The target is a DUF4861 domain-containing protein from Bacteroidales: MFKKEKDKSITPITEASSPTGTLYKNLHHHGPAFESELMAYRIYFDKKQTVDVYGKYHKQLELARSLWYPTDEQLAEGFGDDILRVSGSTGVGTLKGWNGKKAIHIEPVDNREARIIASGPLRTVVDMNSYGWLYNGKKIDLKSRYILYAGHRDAEVYNTFTGDTDSLIFCTGVQKIKDCEMDQNGKDRVAVWGTDFPVNDTIKYGKQTLGLAVDLRKAKCIKPAEDKANYLYLVEPDNNNQINYRITVCSHKETFGYHNSKDFFKYVRIWASRPCNLLEINY

The starting design is a 91-residue minibinder: GYREPEAFFNEILEELRGVPFRVLEQGIDQEGLNVLEFKTAKGVWVRYVRNPGLLRILILPAEDAEATDEDVERLKRLLDRTARKVLRALQ

A model of the two together, with the target as the first chain:
Amino acid sequence: MFKKEKDKSITPITEASSPTGTLYKNLHHHGPAFESELMAYRIYFDKKQTVDVYGKYHKQLELARSLWYPTDEQLAEGFGDDILRVSGSTGVGTLKGWNGKKAIHIEPVDNREARIIASGPLRTVVDMNSYGWLYNGKKIDLKSRYILYAGHRDAEVYNTFTGDTDSLIFCTGVQKIKDCEMDQNGKDRVAVWGTDFPVNDTIKYGKQTLGLAVDLRKAKCIKPAEDKANYLYLVEPDNNNQINYRITVCSHKETFGYHNSKDFFKYVRIWASRPCNLLEINY
Amino acid sequence: GYREPEAFFNEILEELRGVPFRVLEQGIDQEGLNVLEFKTAKGVWVRYVRNPGLLRILILPAEDAEATDEDVERLKRLLDRTARKVLRALQ
């Protein structure tokens, strides 16, 4: 996460907060970013809190050099790039409010905060936190934690609420991509595969092909939903006041990954069927 | 209360000395959690979190891990047995 200075230099930081709810224009690449060898993600530091993606050509760590926006020289070396235009969507697995027709942004808030909790060689842990979110007449806090392990493309998402969440409904899912293929089980899994421009400069930057998916088996899913920009599920907090799930992404340009919708959707179905390997021992 | 954090995880590591792994973190993490984290030679991440009255062990094979589903299940049984043995011994 990088602060933009007055002299146009950038300074690495591990914590940032805003009582206005945004540092979108104050942070290089608009918020915290994190990576494994296989994939990178960023979270917008504004009301959207949208999870955005960086596709890789090769298995490597790149963000320390590219700062999310590789140079032409870095691209020629085989660096990845920004592969998805998220705009006002959920991107991949952003938790949003639900107004009965569409996903709604996380606003108003008293404060928004981002923290890099861990950035070791083995995993990254990033928090995006909203305090005093006024949602459907209730004032709640939301802590969204993202965990990405080395050797993984998928990330774990832990959303913990503070305050009264009774009768509150939220949503998450995947952004629609123009003319995308979609695969879902109607219960707790949705994936898309599509091709579109990742940025507004369509002269300099070509289209990118990618897949997005969520695995909501750990969440309390109510039903599938859809709005103009997203394939979604309606979700509610569990008995621990949490909504927890996993997200995954694939870039078509990966030399190591999936290159068509059939192979990506097969991967997603297998990925979303794996048992949870958590041991709990009371003592 | 709690047993000394270093004593518990040191005993876990001693009981697992026959397993090829690399320790990645041991002690109090950046959030104040009492943790042990290691990676096996076949690419399986293991993270212990010790809380009052509850031990959690996450077993996570990397996407390209050499470990098979059978390897993971065998590891899971070993980790469960080892943790219960050490917890009982330290009372």
């Amino acid at each position: 996460m990088f602060k933009k200075e007055k002299d146009k230099s950038i300074t690495p930081i591990t914590e940032a907060s805003s009582p206005t709810g945004t540092l979108y224009k104050n942070l290089h690449h608009h918020g915290p970013a994190f990576e494994s060898e296989l994939m990178a993600y960023r979270i917008y530091f504004d009301k959207k809190q949208t999870v955005d993606v960086y596709g890789k050509y090769h298995k490597q760590l790149e963000l320390a050099r590219s700062l999310w926006y590789p140079t032409d020289e870095q691209l020629a070396e085989g660096f990845g790039d920004d592969i998805l235009r998220v705009s006002g969507s959920t991107g991949v697995g952003t938790l949003k409010g639900w107004n009965g027709k569409k996903a709604i942004h996380i606003e108003p808030v008293d404060n928004r905060e981002a923290r890099i909790i861990a950035s070791g060689p083995l995993r990254t842990v990033v928090d995006m936190n909203s305090y005093g979110w006024l949602y459907n007449g209730k004032k709640i806090d939301l802590k969204s934690r993202y965990i990405l392990y080395a050797g993984h493309r998928d990330a774990e998402v832990y959303n913990t609420f503070t305050g009264d969440t009774d009768s509150l409904i939220f949503c998450t899912g995947v952004q629609k991509i123009k003319d995308c293929e979609m695969d879902q089980n109607g219960k707790d899994r949705v994936a898309v595969w599509g091709t579109d421009f990742p940025v507004n400069d369509t002269i300099k930057y070509g289209k990118q092909t990618l897949g997005l998916a969520v695995d909501l088996r750990k969440a309390k899913c109510i039903k599938p939903a859809e709005d103009k920009a997203n394939y979604l599920y309606l979700v509610e907090p569990d008995n621990n006041n949490q909504i927890n799930y996993r997200i995954t992404v694939c870039s078509h340009k990966e030399t190591f990954g999936y290159h068509n919708s059939k192979d990506f959707f097969k991967y997603v179905r297998i990925w979303a069927s794996r048992p949870c390997n958590l041991l709990e021992i009371n003592y | 209360g709690y047993r000394e954090p270093e004593a518990f995880f040191n005993e876990i590591l001693e009981e697992l000395r026959g397993v090829p792994f690399r320790v990645l973190e041991q002690g109090i993490d950046q959030e104040g959690l009492n943790v042990l984290e290691f990676k096996t030679a076949k690419g399986v991440w293991v993270r212990y979190v010790r809380n009052p009255g509850l031990l959690r062990i996450l077993i996570l094979p990397a996407e390209d891990a050499e470990a098979t589903d059978e390897d993971v299940e065998r590891l899971k049984r070993l980790l469960d047995r080892t943790a219960r043995k050490v917890l009982r011994a330290l009372q």

At the site, the binder's fourth strand pairs with the target's C-terminal segment through backbone hydrogen bonds to Asn277, Leu279, Ile281 and Tyr283. Alongside, target Leu122, Tyr149 and Ala150 offer a largely nonpolar surface, while target Lys59, Arg123, Arg153 and Glu280 supply charges. All structures and changes in binding described here come from computation, not measurement.

## Mutant 1: Arg84His

With Arg84His in place, the target is predicted to be engaged about as well as by the starting design. The arginine, in the binder's second helix, rests against target Ile281. The mutant cannot be placed reliably, so its contacts offer no explanation, and arginine stays.

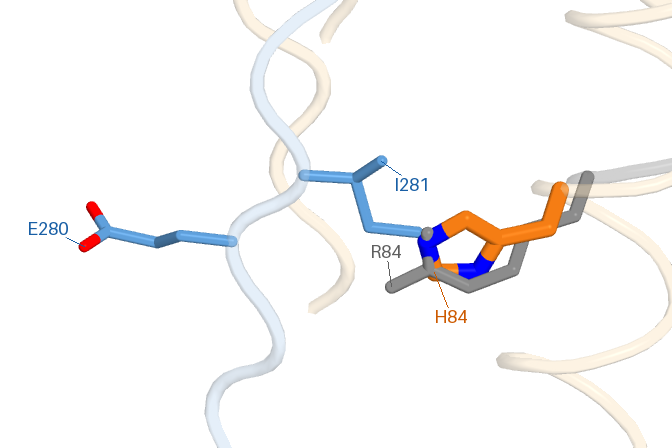
Arg84His beside target Glu280 and Ile281, with the old side chain gray, the new one orange and target residues blue. Each close-up shows one of several predicted models, with close polar atoms joined by dashes; a bond that most other predictions lack is treated as absent in the text.

## Mutant 2: Arg3Val

On Arg3Val, modelled binding holds steady. Neither side chain at this loop position keeps a contact with the target. Binder Glu63 loses a hydrogen bond to the backbone of target Arg153 at no apparent cost, and the starting design stands.

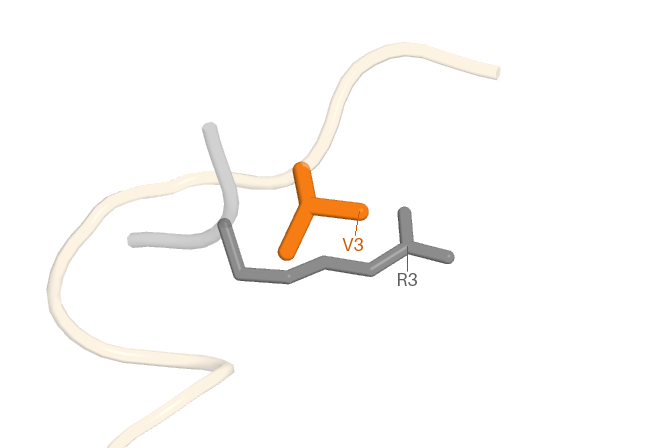
Arg3Val, with no target residue near enough to draw.

## Mutant 3: Arg47Glu + Val49Glu + Arg88Pro

The computed affinity of Arg47Glu + Val49Glu + Arg88Pro improves on the starting design. In the binder's third strand, Arg47 sits near the like charge of target Arg123, whereas Glu47 forms a salt bridge with it and touches target Leu122. Positions 49 and 88 make no lasting contact before or after. Binder Glu31 also shifts its salt bridge from target Arg145 to Arg123. No single replacement can take the credit, and all three are carried forward.

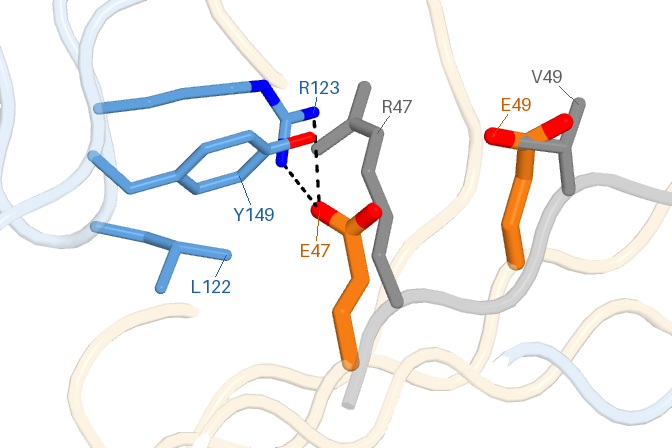
Arg47Glu and Val49Glu with target Leu122, Arg123 and Tyr149.

## Mutant 4: Arg50His

For Arg50His, predicted affinity is sharply down. In the best design so far, this third-strand arginine lies against target Tyr283 and hydrogen bonds to it. The shorter histidine may be unable to do either, though the mutant's placement is too uncertain to tell. It is set aside.

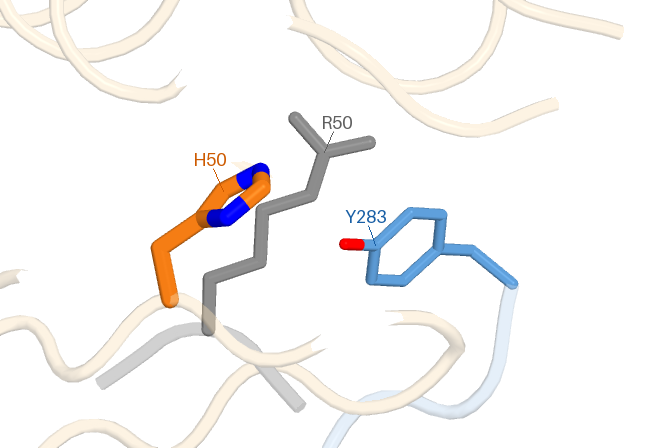
Arg50His next to target Tyr283.

## Mutant 5: Trp45Tyr

The modelled interface of Trp45Tyr is far better than that of the best design so far. Both rings reach from the third strand to target Leu122 and Ala150. Binder Glu25 gains contact with target Pro121, while binder Glu31 leaves target Val125. The smaller ring may let the surfaces settle together, but the contacts hardly explain so large a gain. Tyr45 is kept.

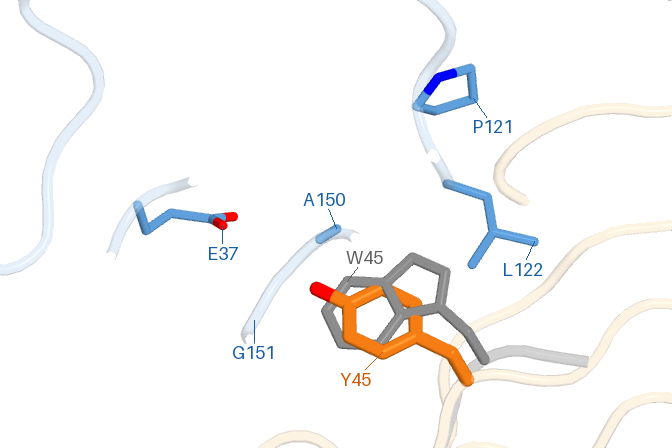
Trp45Tyr among target Glu37, Pro121, Leu122, Ala150 and Gly151.

## Mutant 6: Tyr45Ile + Gly53His + Leu54Gln

Relative to the best design so far, Tyr45Ile + Gly53His + Leu54Gln makes the predicted interaction much weaker. Ile45 gives up target Leu122 and Ala150 and only grazes His152. His53 preserves the loop's backbone bond to target Tyr283, and Gln54 trades packing against target Glu280 for a hydrogen bond to Asn282. Losing the ring is a plausible cause, though not an isolated one. None is kept.

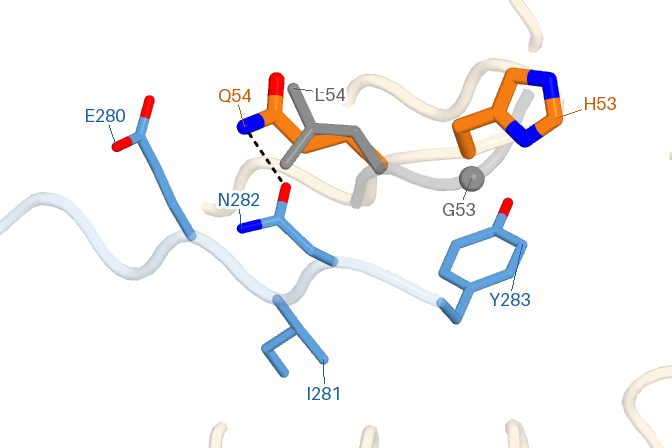
Leu54Gln and Gly53His along target Glu280 to Tyr283, with the old binder superposed on the new pose.

## Mutant 7: Glu47Arg

On Glu47Arg, binding is essentially unchanged in the model. The salt bridge to target Arg123 gives way to neighboring like charges, but the arginine packs against Leu122 and Arg123, and binder Glu31 regains target Arg145. These contacts may compensate, and the result cautions against crediting mutant 3 to one salt bridge. Glu47 stays.

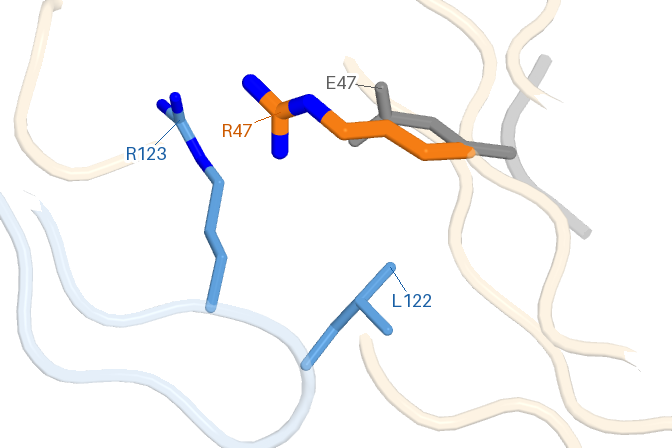
Glu47Arg with target Leu122 and Arg123.

## Mutant 8: Arg3Val

In the present background, the computed affinity of Arg3Val is on par with the best design so far. Again neither residue holds on to the target, and Arg3 remains.

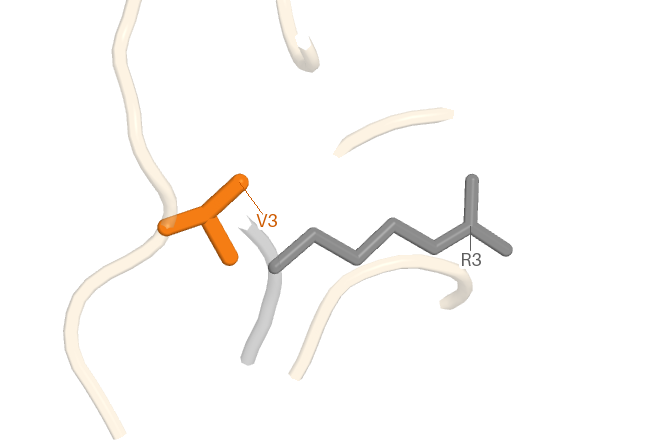
Arg3Val, with the old binder superposed on the new pose and no target residue in range.

## Mutant 9: Lys76Leu

For Lys76Leu, predicted affinity is flat. The second-helix lysine touches and hydrogen bonds to target Asn277, while leucine leans on target Leu279 instead. A polar contact seems to be exchanged for a nonpolar one of similar worth, and Lys76 is retained.

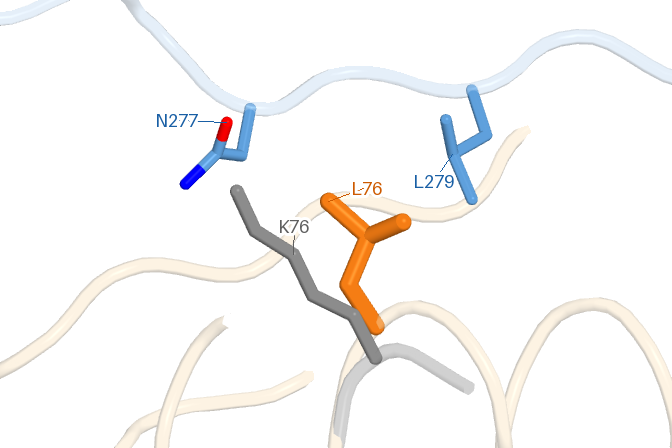
Lys76Leu near target Asn277 and Leu279.

## Mutant 10: Glu37Trp + Arg56Tyr + Leu60Phe

The interface of Glu37Trp + Arg56Tyr + Leu60Phe is expected to be far worse than that of the best design so far. Beforehand, binder Glu37 touches target Leu122, Arg56 lies against target Leu278 and pairs with Glu280, and Leu60 meets target Tyr149 and His152. Three aromatic rings may crowd the interface, but no dependable bound arrangement emerges to show it. All three are dropped.

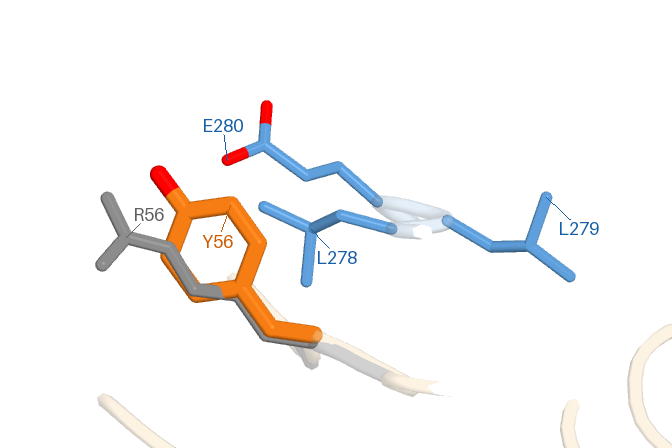
Arg56Tyr with target Leu278, Leu279 and Glu280, the mutant superposed on the earlier design's pose.

## Mutant 11: Leu55Ile

Leu55Ile makes the predicted interaction neither stronger nor weaker. This fourth-strand position keeps its backbone bond to target Ile281 and its contact with Tyr283. Packing against Ile281 is lost, as is binder Arg50's hydrogen bond to Tyr283. An aliphatic side chain of equal size appears tolerable, but Leu55 stays.

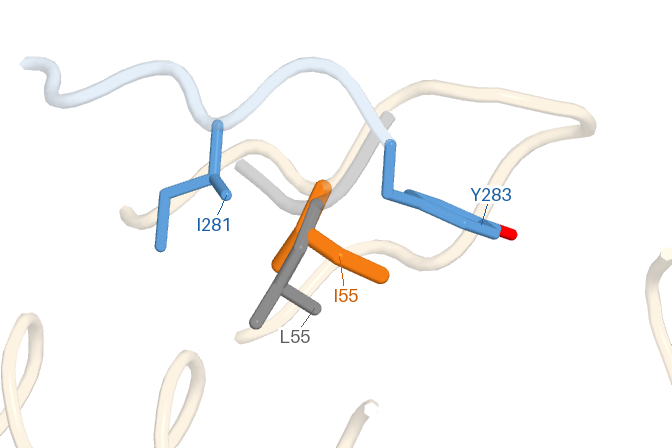
Leu55Ile beside target Ile281 and Tyr283.

## Mutant 12: Arg50Leu

With Arg50Leu in place, the target is predicted to be engaged better than by the best design so far. A hydrogen bond to target Tyr283 gives way to nonpolar packing. Binder Gly1, Arg3 and Gly53 also gain contacts with that tyrosine, although Leu55 loses its own. Given the histidine result, leucine's shape and hydrophobicity probably matter more than simple shortening. Leu50 is carried forward.

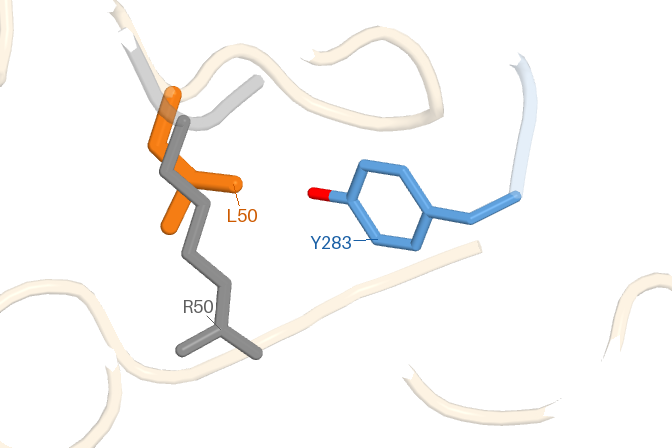
Arg50Leu next to target Tyr283.

## Mutant 13: Tyr45Arg

On Tyr45Arg, modelled binding drops steeply. Tyrosine covers target Leu122 and Ala150, whereas arginine finds no stable partner. New contacts elsewhere, including a salt bridge from binder Glu49 to target Arg123, do not make up the loss. A flexible, charged chain seems ill suited to this nonpolar patch, and Tyr45 stays.

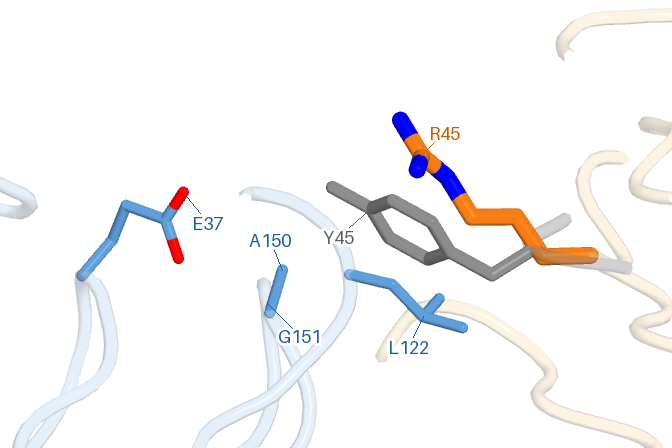
Tyr45Arg among target Glu37, Leu122, Ala150 and Gly151.

## Mutant 14: Leu55Tyr

The computed affinity of Leu55Tyr falls far below the best design so far. Tyrosine keeps leucine's backbone bond and packing with target Ile281 and also reaches Tyr283. However, binder Gly1, Arg3 and Gly53 lose their recently gained contacts with Tyr283, suggesting that the bulky ring displaces them. Leu55 is retained.

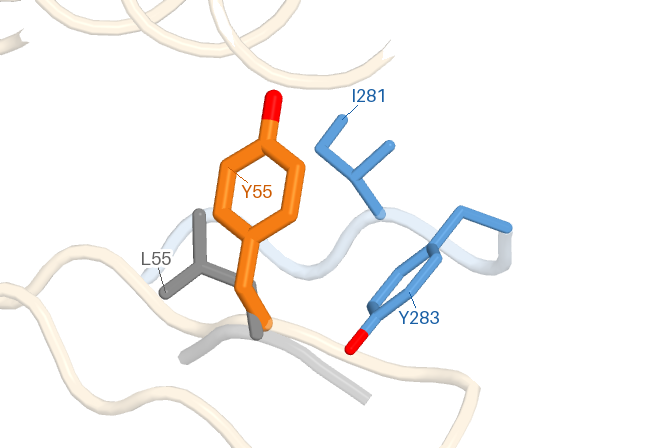
Leu55Tyr beside target Ile281 and Tyr283.

## Mutant 15: Phe21Met + Asn51Glu + Arg56Lys

For Phe21Met + Asn51Glu + Arg56Lys, predicted affinity is about level. Position 21, in the first strand, has no lasting target contact either way, and position 51 still bonds to target Tyr283 through its backbone. Lys56 only brushes the target, losing arginine's packing against Leu278 and salt bridge with Glu280. That bridge may therefore be dispensable, at least in this combination. None is adopted.

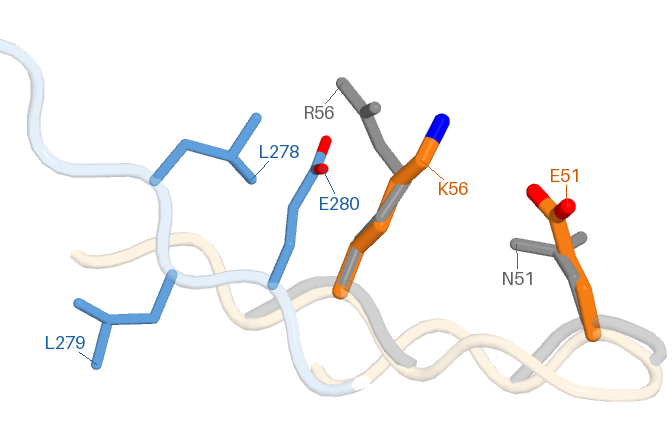
Arg56Lys and Asn51Glu with target Leu278, Leu279 and Glu280.

## Mutant 16: Glu31Ser + Leu50Val + Pro61Ser

The modelled interface of Glu31Ser + Leu50Val + Pro61Ser is much poorer than that of the best design so far. Beforehand, the binder's loop residue Glu31 touches target Ala118 and pairs with Arg123, Leu50 meets target Tyr283, and the Pro61 backbone bonds to target His152. Lost charge, reach or rigidity could each contribute, but the mutant's position on the target is unresolved. It is set aside.

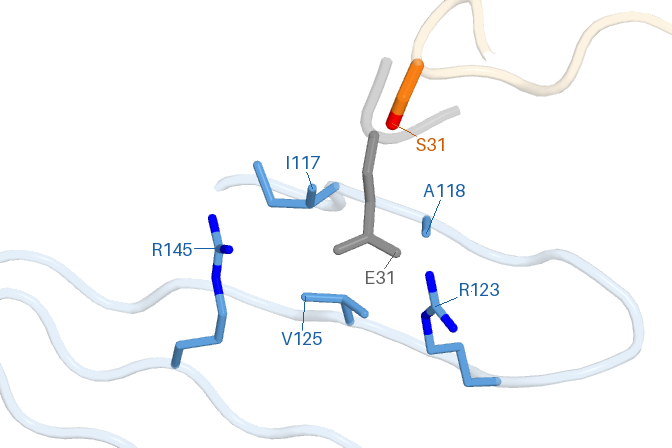
Glu31Ser with target Ile117, Ala118, Arg123, Val125 and Arg145.

## Mutant 17: Ile59Tyr + Asp64Lys + Arg84Tyr

Relative to the best design so far, Ile59Tyr + Asp64Lys + Arg84Tyr makes the predicted interaction far weaker. In the fourth strand, Tyr59 keeps the backbone bond to target Asn277 but loses packing against Asn277 and Leu279. Lys64 forfeits the loop's salt bridge to target Lys59 and contacts target Phe256 and Tyr258 instead. Tyr84, like arginine, rests on target Ile281. The lost packing and reversed charge are both plausible causes, and none of the three is kept.

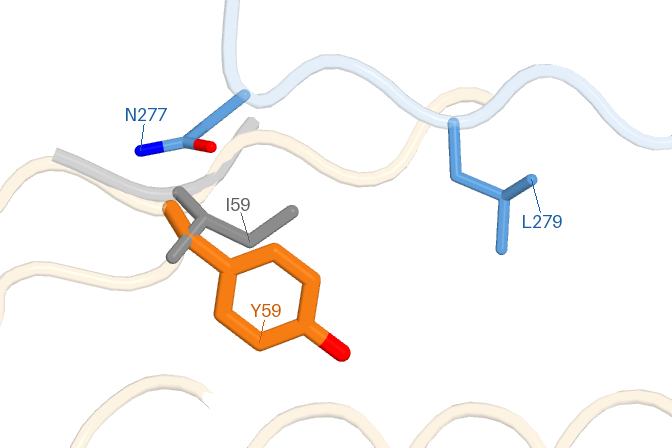
Ile59Tyr near target Asn277 and Leu279.

## The resulting design

The best design overall is mutant 12, which carries Trp45Tyr + Arg47Glu + Val49Glu + Arg50Leu + Arg88Pro and is predicted to bind far better than the start, with a confidently modelled interface.

Its sequence is: GYREPEAFFNEILEELRGVPFRVLEQGIDQEGLNVLEFKTAKGVYVEYELNPGLLRILILPAEDAEATDEDVERLKRLLDRTARKVLPALQ

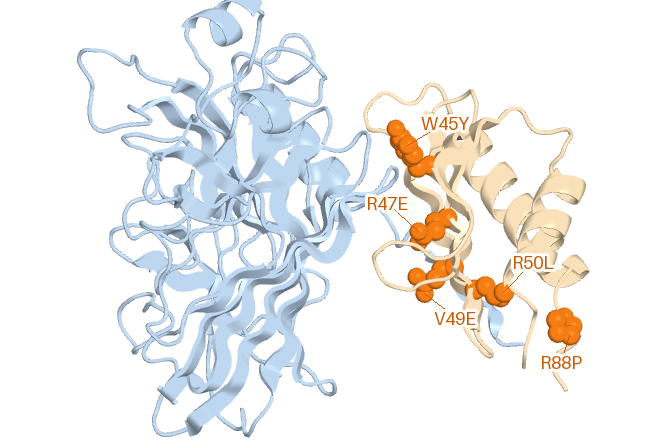
The final complex, with the target pale blue, the binder pale orange and side chains that differ from the start as orange spheres.

## What the target asks of a binder

The predictions favor a binder strand whose backbone, at positions 55, 57 and 59, pairs with the target's C-terminal segment, with aliphatic side chains at those positions. They favor an aromatic ring at 45 over target Leu122 and Ala150, tyrosine above tryptophan, and leucine at 50 against target Tyr283. Acidic binder residues at 31, 47, 63 and 64 complement target Arg123, Arg153 and Lys59, although no single salt bridge is shown to be essential and 47 also accepts arginine.

The predictions disfavor arginine at 45, histidine at 50 and tyrosine at 55. Less certainly, because the replacements come in groups, they also argue against isoleucine at 45, added aromatic bulk along the pairing strand, and removing the acids at 31 and 64.